Interviewer: What surface does the binder cover on this restriction endonuclease from Paenisporosarcina antarctica?

Designer: A patch of helices and neighboring loops, with exposed tyrosines, a proline and aliphatic side chains among polar ones. Every structure and binding effect here is a model's prediction, untested by any assay.

Interviewer: The target sequence is: MSGIEFEYYLKEFFQKRDYMVELTALSGDQGVDLILIKHNRRIAVQVKRYSQDSKLGNKAIQEVYTGMPYYDCTEAYVITTTEFTNQAVTLASKVGVKLIGRNKLQLLVSTGEIRELDLHL

The starting binder, a nanobody numbered sequentially along its chain, is: EVQLVESGGGLVQPGGSLRLSCAASGGTSDSYLWGWFRQAPGKEREFVAAIITITGGTAYADSVKGRFTISADNSKNTAYLQMNSLKPEDTAVYYCAKLNSNPGYDWGQGTLVTVSS

This is the structural model for those sequences.
């Protein structure tokens, strides 16, 4: 699973489900890879690919959350092929960032179900 | 609805400094995200800085990195923008914003900063 293939897969996955999807240009500290747009909702998405046996920490959550105003987004989530630390899960829950880790990602792609990005898994 | 009131704008010479403040009132904040934006005449509003108050994490536009510092004081429900080494290009109306639970952003009315020789 290559990084470019993963981002293109997610873009097409959401486009097929009636989202407009914008890929961001590389920008230094903004922390957003995709913007999902549907019914006036602008959703910032950070995508982190599995490359090692490491978990994503608070930094990923902070980056997408502070990147929201740059892209005029009011919602955010992080999608990864790996897992999140307990600290990252706690922070995301407190600030309302949605998390899709390895298991939720596998379920999402196998079922194709998105419930307004509020996954009830 | 939360009301945001900016203050601290004014006229300053190039190389000078200003500190902007944004006080929130009229409700209880349930979000941890403040932002500063600016709009120069004839241009679109642009992002300047953001802070997540519970961790202190920040983000800055490239044009202001190293010169501007965002901070917040949750006990005073106030955010700040310290602007150093000001340039004529920084001339704009500066707006603060705070993420709300609608969702959306609450906006202040803005404070004018003029940097001129």
């Amino acid at each position: 699973m290559s990084g470019i293939e993963f981002e293109y897969y997610l873009k097409e996955f959401f486009q097929k489900r009636d989202y407009m999807v914008e890929l961001t240009a590389l920008s230094g500290d903004q922390g957003v890879d995709l913007i999902l747009i549907k019914h006036n909702r602008r959703i910032a998405v950070q995508v982190k690919r599995y490359s090692q046996d490491s978990k994503l920490g608070n930094k990923a959550i902070q980056e997408v959350y502070t990147g929201m105003p740059y892209y005029d987004c009011t919602e955010a989530y992080v999608i990864t092929t790996t897992e999140f630390t307990n600290q990252a899960v706690t922070l995301a829950s407190k600030v309302g960032v949605k998390l899709i880790g390895r298991n939720k990602l596998q379920l999402l792609v196998s079922t194709g179900e998105i419930r307004e990005l509020d996954l009830h898994l | 609805e939360v009301q945001l009131v900016e203050s601290g704008g004014g006229l300053v010479q190039p190389g000078g400094s200003l500190r902007l403040s944004c006080a929130a009132s009229g409700g209880t904040s349930d979000s941890y995200l403040w932002g500063w934006f600016r709009q120069a005449p004839g241009k679109e509003r642009e992002f300047v800085a953001a802070i997540i108050t519970i961790t202190g994490g920040t983000a800055y536009a490239d044009s202001v990195k190293g010169r501007f510092t965002i901070s917040a004081d949750n006990s005073k429900n106030t955010a700040y923008l310290q602007m150093n080494s000001l340039k004529p290009e920084d001339t704009a109306v500066y707006y603060c914003a705070k993420l709300n639970s609608n969702p959306g952003y609450d906006w202040g009315q803005g404070t004018l900063v003029t940097v001129s020789s």

A candidate makes P103→I/Y105→D in CDR3. What do the original residues touch?

Designer: Both rest on target T74, and Y105 also meets P69 and hydrogen-bonds to the C73 backbone. The pair is predicted to weaken binding sharply against the parent, the best design so far, which stays. No reliable pose emerges. Trading a ring for a short, charged group may hurt, but the mutations are confounded.

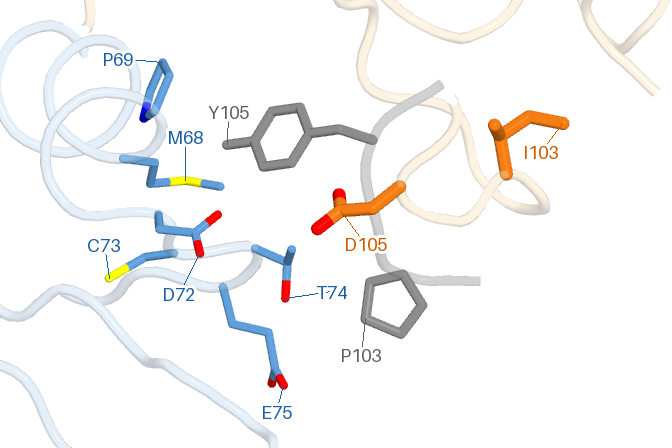
P103→I/Y105→D laid onto the parent's pose near target P69, C73 and T74, with old side chains gray, new ones orange and target residues blue. The close-ups each come from a single predicted structure, whose polar contacts are dashed; the text counts only contacts that most of the models share.

Interviewer: What about L99→G, also in CDR3?

Designer: L99 lies against target Y65, M68 and T74. Predicted binding is far weaker, with no dependable placement. Glycine probably leaves a hydrophobic gap and loosens the loop.

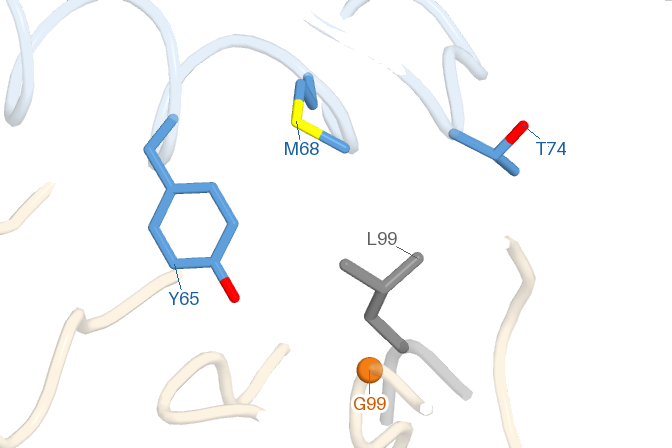
L99→G beside target Y65, M68 and T74.

Interviewer: And T55→A/G104→L?

Designer: T55 in CDR2 hydrogen-bonds to target Q62 and touches L91, while G104 in CDR3 grazes T74. This is predicted to weaken binding. A55 keeps both neighbors, bonding to Q62 through backbone, and L104 still only grazes. Binder Y60 loses its backbone bond to target Q30, which may contribute.

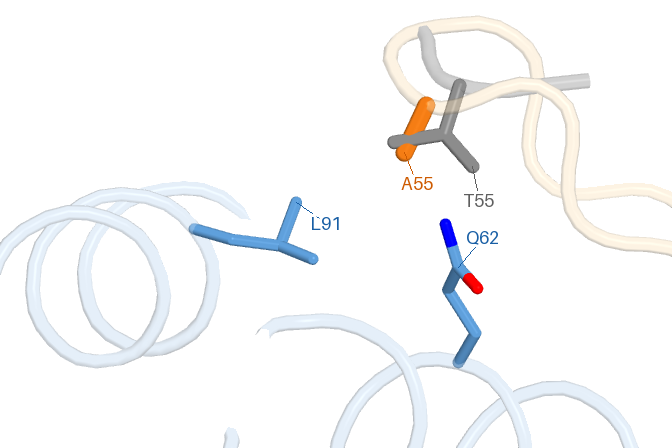
T55→A beside target Q62 and L91.

Interviewer: How does T58→P/G104→K fare?

Designer: T58 in CDR2 only brushes target T66, as G104 does T74. The model predicts much weaker binding. P58 has no lasting contact and K104 gains none, while binder Y32, T55 and L99 lose their hold on target V95, their bond to Q62 and their contact with Y65, respectively. Either mutation might distort the backbone.

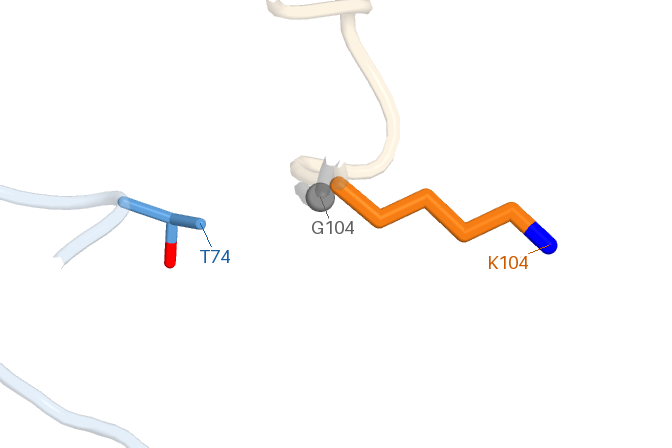
G104→K beside target T74.

Interviewer: What happens with I52→L/N102→R?

Designer: I52 in CDR2 contacts target Y65 and T66, and N102 in CDR3 has no regular partner. Together the mutations are predicted to strengthen binding, so this becomes the parent. L52 meets Q62 and Y65, R102 finds no partner, and binder T55 loses its packing against Q62. These contacts don't explain the gain.

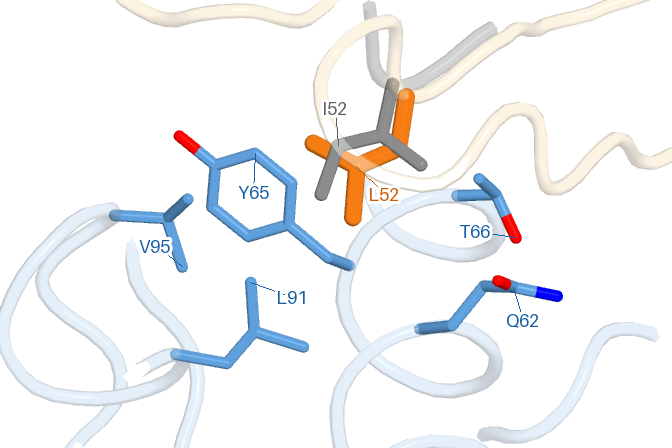
I52→L among target Q62, Y65, T66, L91 and V95.

Interviewer: And S31→Y/L52→I on that parent?

Designer: S31 in CDR1 has no stable contact, and L52 touches target Q62 and Y65. Binding is predicted to weaken. Y31 stays unengaged, I52 adds T66, and binder T55 settles against Q62 again, so the contacts offer no clear cause.

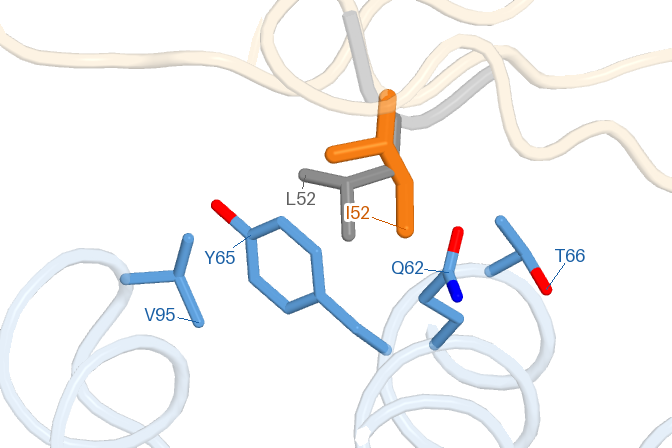
L52→I among target Q62, Y65, T66 and V95.

Interviewer: What does G57→Y do in CDR2?

Designer: The glycine just skims target Q62 and T66. This mutation is predicted to strengthen binding and is carried forward. The tyrosine lies across Q62, E63 and T66, and binder T55 regains its packing with Q62. A broad ring with a polar tip plausibly suits this polar stretch of helix, covering surface that glycine leaves open.

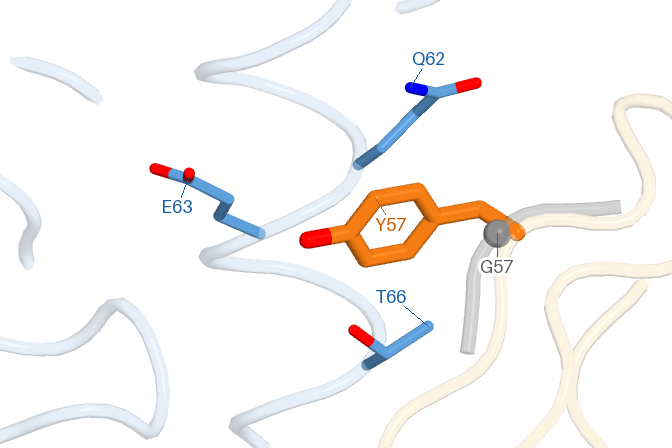
G57→Y beside target Q62, E63 and T66.

Interviewer: And A50→L, in the same loop?

Designer: A50 now sits against target T66. Leucine is predicted to weaken binding greatly, and the complex has no trustworthy pose. There is probably room for little more than a methyl group.

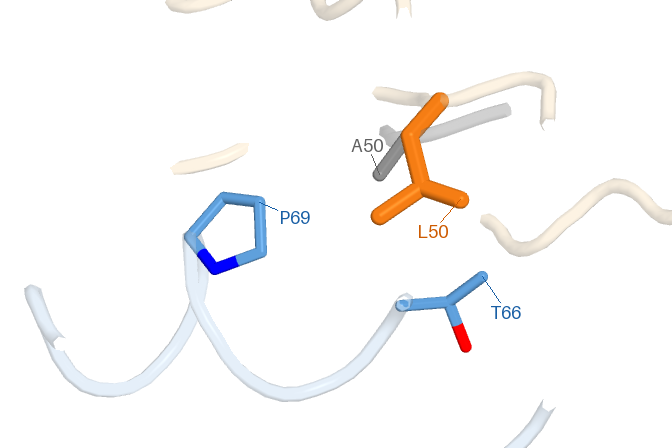
A50→L beside target T66 and P69.

Interviewer: How about S31→I/Y32→Q in CDR1?

Designer: S31 now brushes target Y65, and Y32 leans on K94 and V95. Predicted binding falls steeply. I31 makes no steady contact, while Q32 keeps V95 and hydrogen-bonds to Y65 and the K94 backbone. However, binder A50 leaves target T66, and binder L99 and P103 leave T74. The new bonds apparently cannot make up for the lost packing.

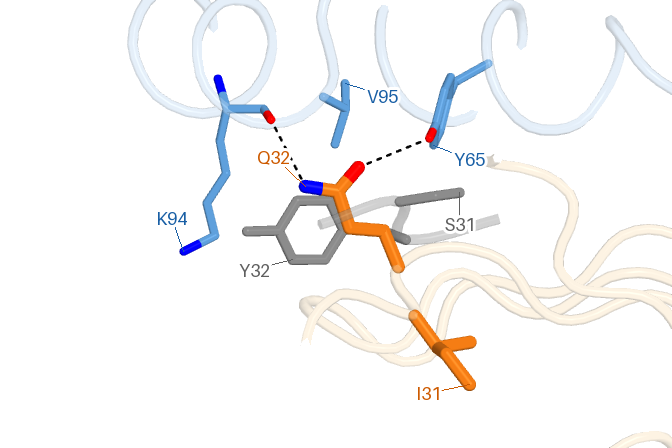
S31→I/Y32→Q near target Y65, K94 and V95.

Interviewer: What of their neighbor, with L33→F?

Designer: L33 nestles against target Y65, T66 and P69. Phenylalanine is predicted to weaken binding severely. It keeps Y65 and P69, but both it and binder A50 lose T66, although binder P103 picks up target E75. The larger, rigid ring may wedge the surfaces apart.

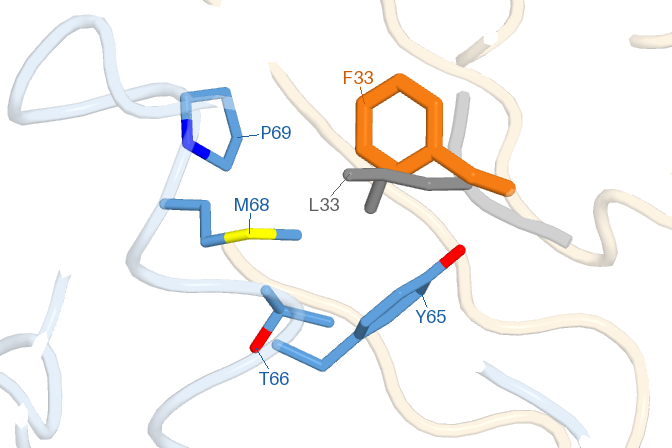
L33→F among target Y65, T66, M68 and P69.

Interviewer: What follows from Y105→P?

Designer: Y105 covers target P69 and T74 and bonds to the C73 backbone. A large loss of binding is predicted. Proline keeps none of this, binder F37 and F47 come off P69, and binder L33 comes off Y65. Binder L99 and N100 find new contacts with P69 and Y65, respectively, but the tyrosine seems to anchor the original arrangement.

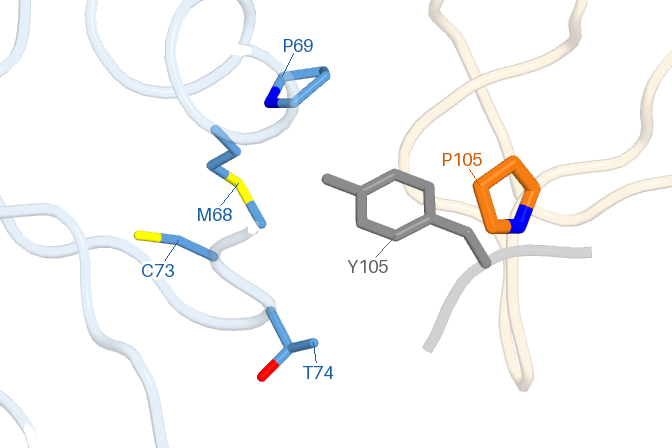
Y105→P near target M68, P69, C73 and T74.

Interviewer: And Y32→D/Y105→V?

Designer: Y32 contacts target K94 and V95, and Y105 contacts P69, C73 and T74. The pair is predicted to weaken binding drastically, leaving the pose uncertain. Valine has neither tyrosine's reach nor its hydroxyl, though the aspartate could share the blame.

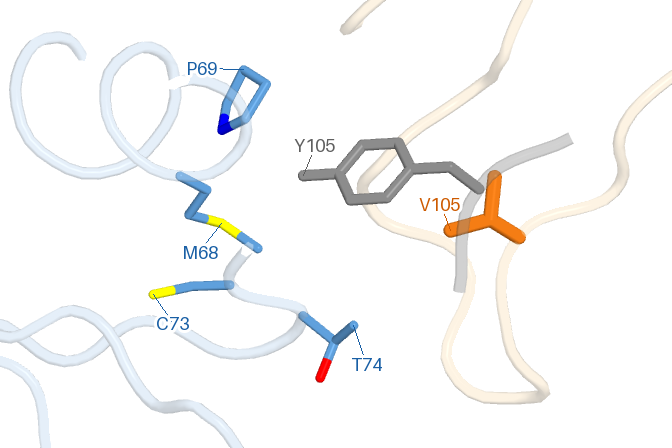
Y105→V near target M68, P69, C73 and T74.

Interviewer: What about L52→I alone?

Designer: L52 still touches target Q62 and Y65. Predicted binding is essentially unchanged, and leucine stays. I52 adds T66, and binder L99 adds target M68. Either isomer seems to fit, which hints that S31→Y and N102→R mattered in the earlier pairs, though those candidates lack Y57.

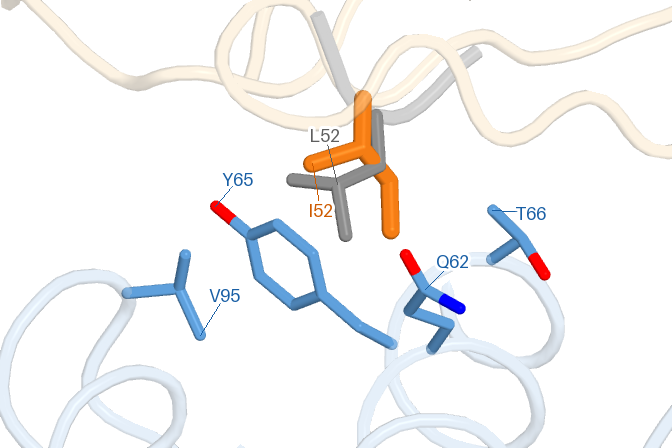
L52→I among target Q62, Y65, T66 and V95.

Interviewer: How does T55→V/L99→F compare?

Designer: T55 bonds to target Q62 and touches L91, while L99 meets Y65 and T74. Binding is expected to be far weaker. V55 still touches Q62 but loses the bond and L91. F99 adds M68, yet binder A50 loses target T66. The missing hydroxyl, the extra bulk or both could be responsible.

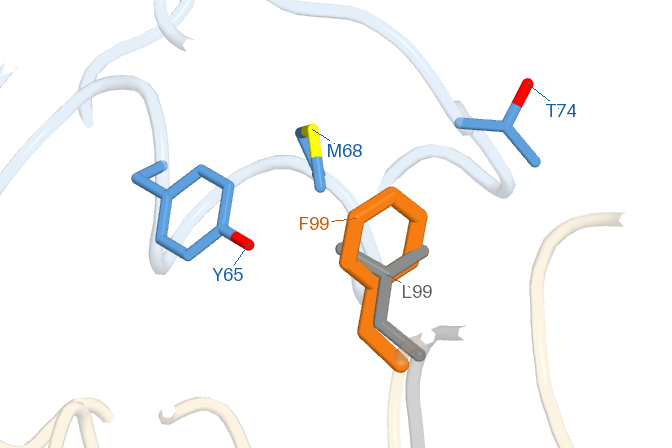
L99→F beside target Y65, M68 and T74.

Interviewer: And T53→S/I54→L in CDR2?

Designer: T53 has no consistent partner, and I54 rests on target K94. These mutations are predicted to strengthen binding, giving a new parent. S53 stays unengaged and L54 keeps K94. Binder L33 gains M68 and a backbone bond to Y65 but gives up T66, and binder Y32 leaves K94. The binder may seat itself better, though neither mutation can be credited alone.

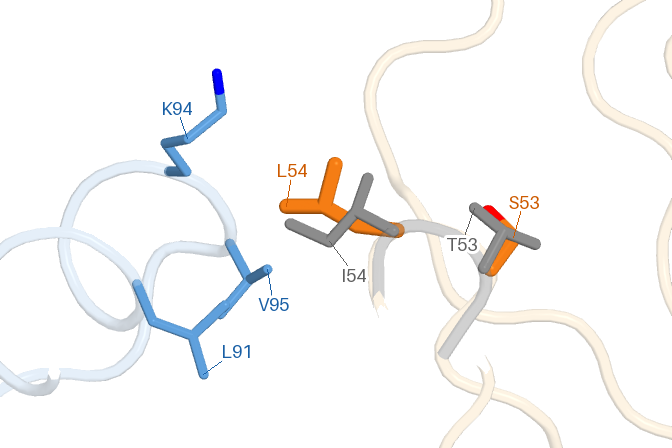
T53→S/I54→L near target L91, K94 and V95.

Interviewer: What does Y57→L bring?

Designer: Y57 spans target Q62, E63 and T66. Leucine is predicted to weaken binding heavily, with no settled pose. Since glycine also does worse than tyrosine, the site probably rewards the ring's breadth or polar tip, beyond simple hydrophobicity.

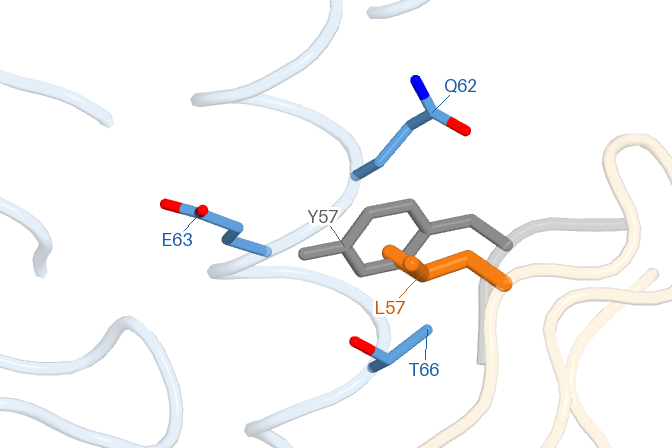
Y57→L beside target Q62, E63 and T66.

Interviewer: And L54→G/Y57→L?

Designer: L54 touches target K94, and Y57 covers Q62, E63 and T66. The prediction is much weaker binding, without a credible pose. Y57→L does that by itself, so this says little about position 54.

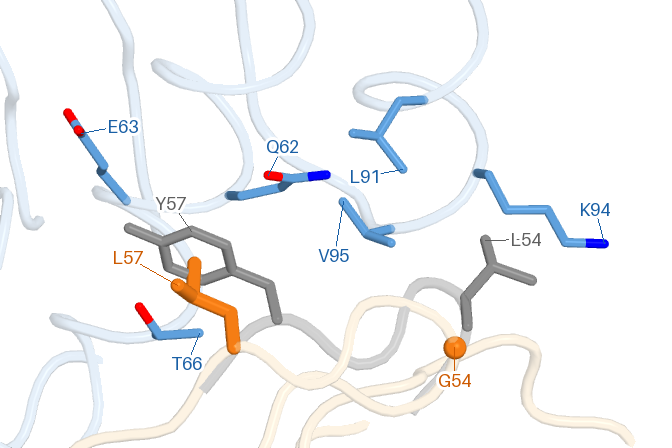
L54→G/Y57→L near target Q62, E63, T66, L91, K94 and V95.

Interviewer: Which design comes out best overall?

Designer: The one carrying I52→L/T53→S/I54→L/G57→Y/N102→R. It is predicted to bind far more strongly than the start, with a confidently modelled interface.

Its sequence is: EVQLVESGGGLVQPGGSLRLSCAASGGTSDSYLWGWFRQAPGKEREFVAAILSLTGYTAYADSVKGRFTISADNSKNTAYLQMNSLKPEDTAVYYCAKLNSRPGYDWGQGTLVTVSS

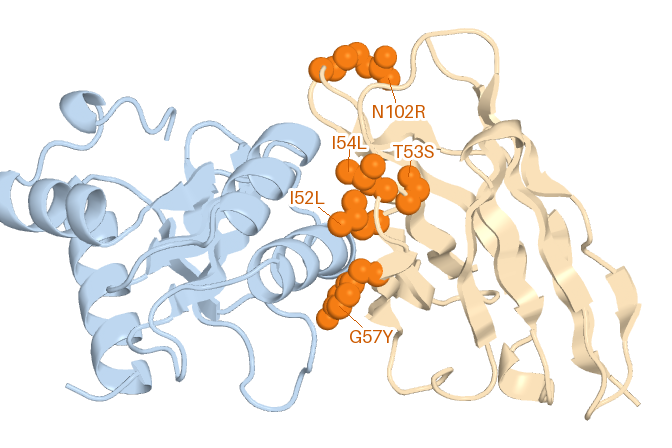
The whole final complex, with the target pale blue, the binder pale orange and side chains that differ from the start as orange spheres.

Interviewer: So what does this target want from a binder?

Designer: The predictions favor close coverage of the helix from target Q62 to Y70 and the loop around T74. Binder Y57 supplies a broad, polar-tipped ring over Q62, E63 and T66, and binder Y105 another over P69 and T74, with a bond to the C73 backbone. Leucine suits binder positions 33, against Y65, M68 and P69, and 99, against T74. Position 50 favors staying small beside T66, while 52 accepts leucine or isoleucine.

Around these, the best design keeps framework F37 and F47 on target P69, binder L54 on K94, and binder P103 on T74. It also has hydrogen bonds from binder T55 to Q62, Y60 to Q30, and Y32 and L33 to Y65, though none of these is tested in isolation.

The predictions argue against enlarging binder positions 33 or 50, stripping the side chain from 99, or replacing the tyrosines at 57 and 105 with smaller residues. They also discourage gaining a local contact at the expense of packing elsewhere.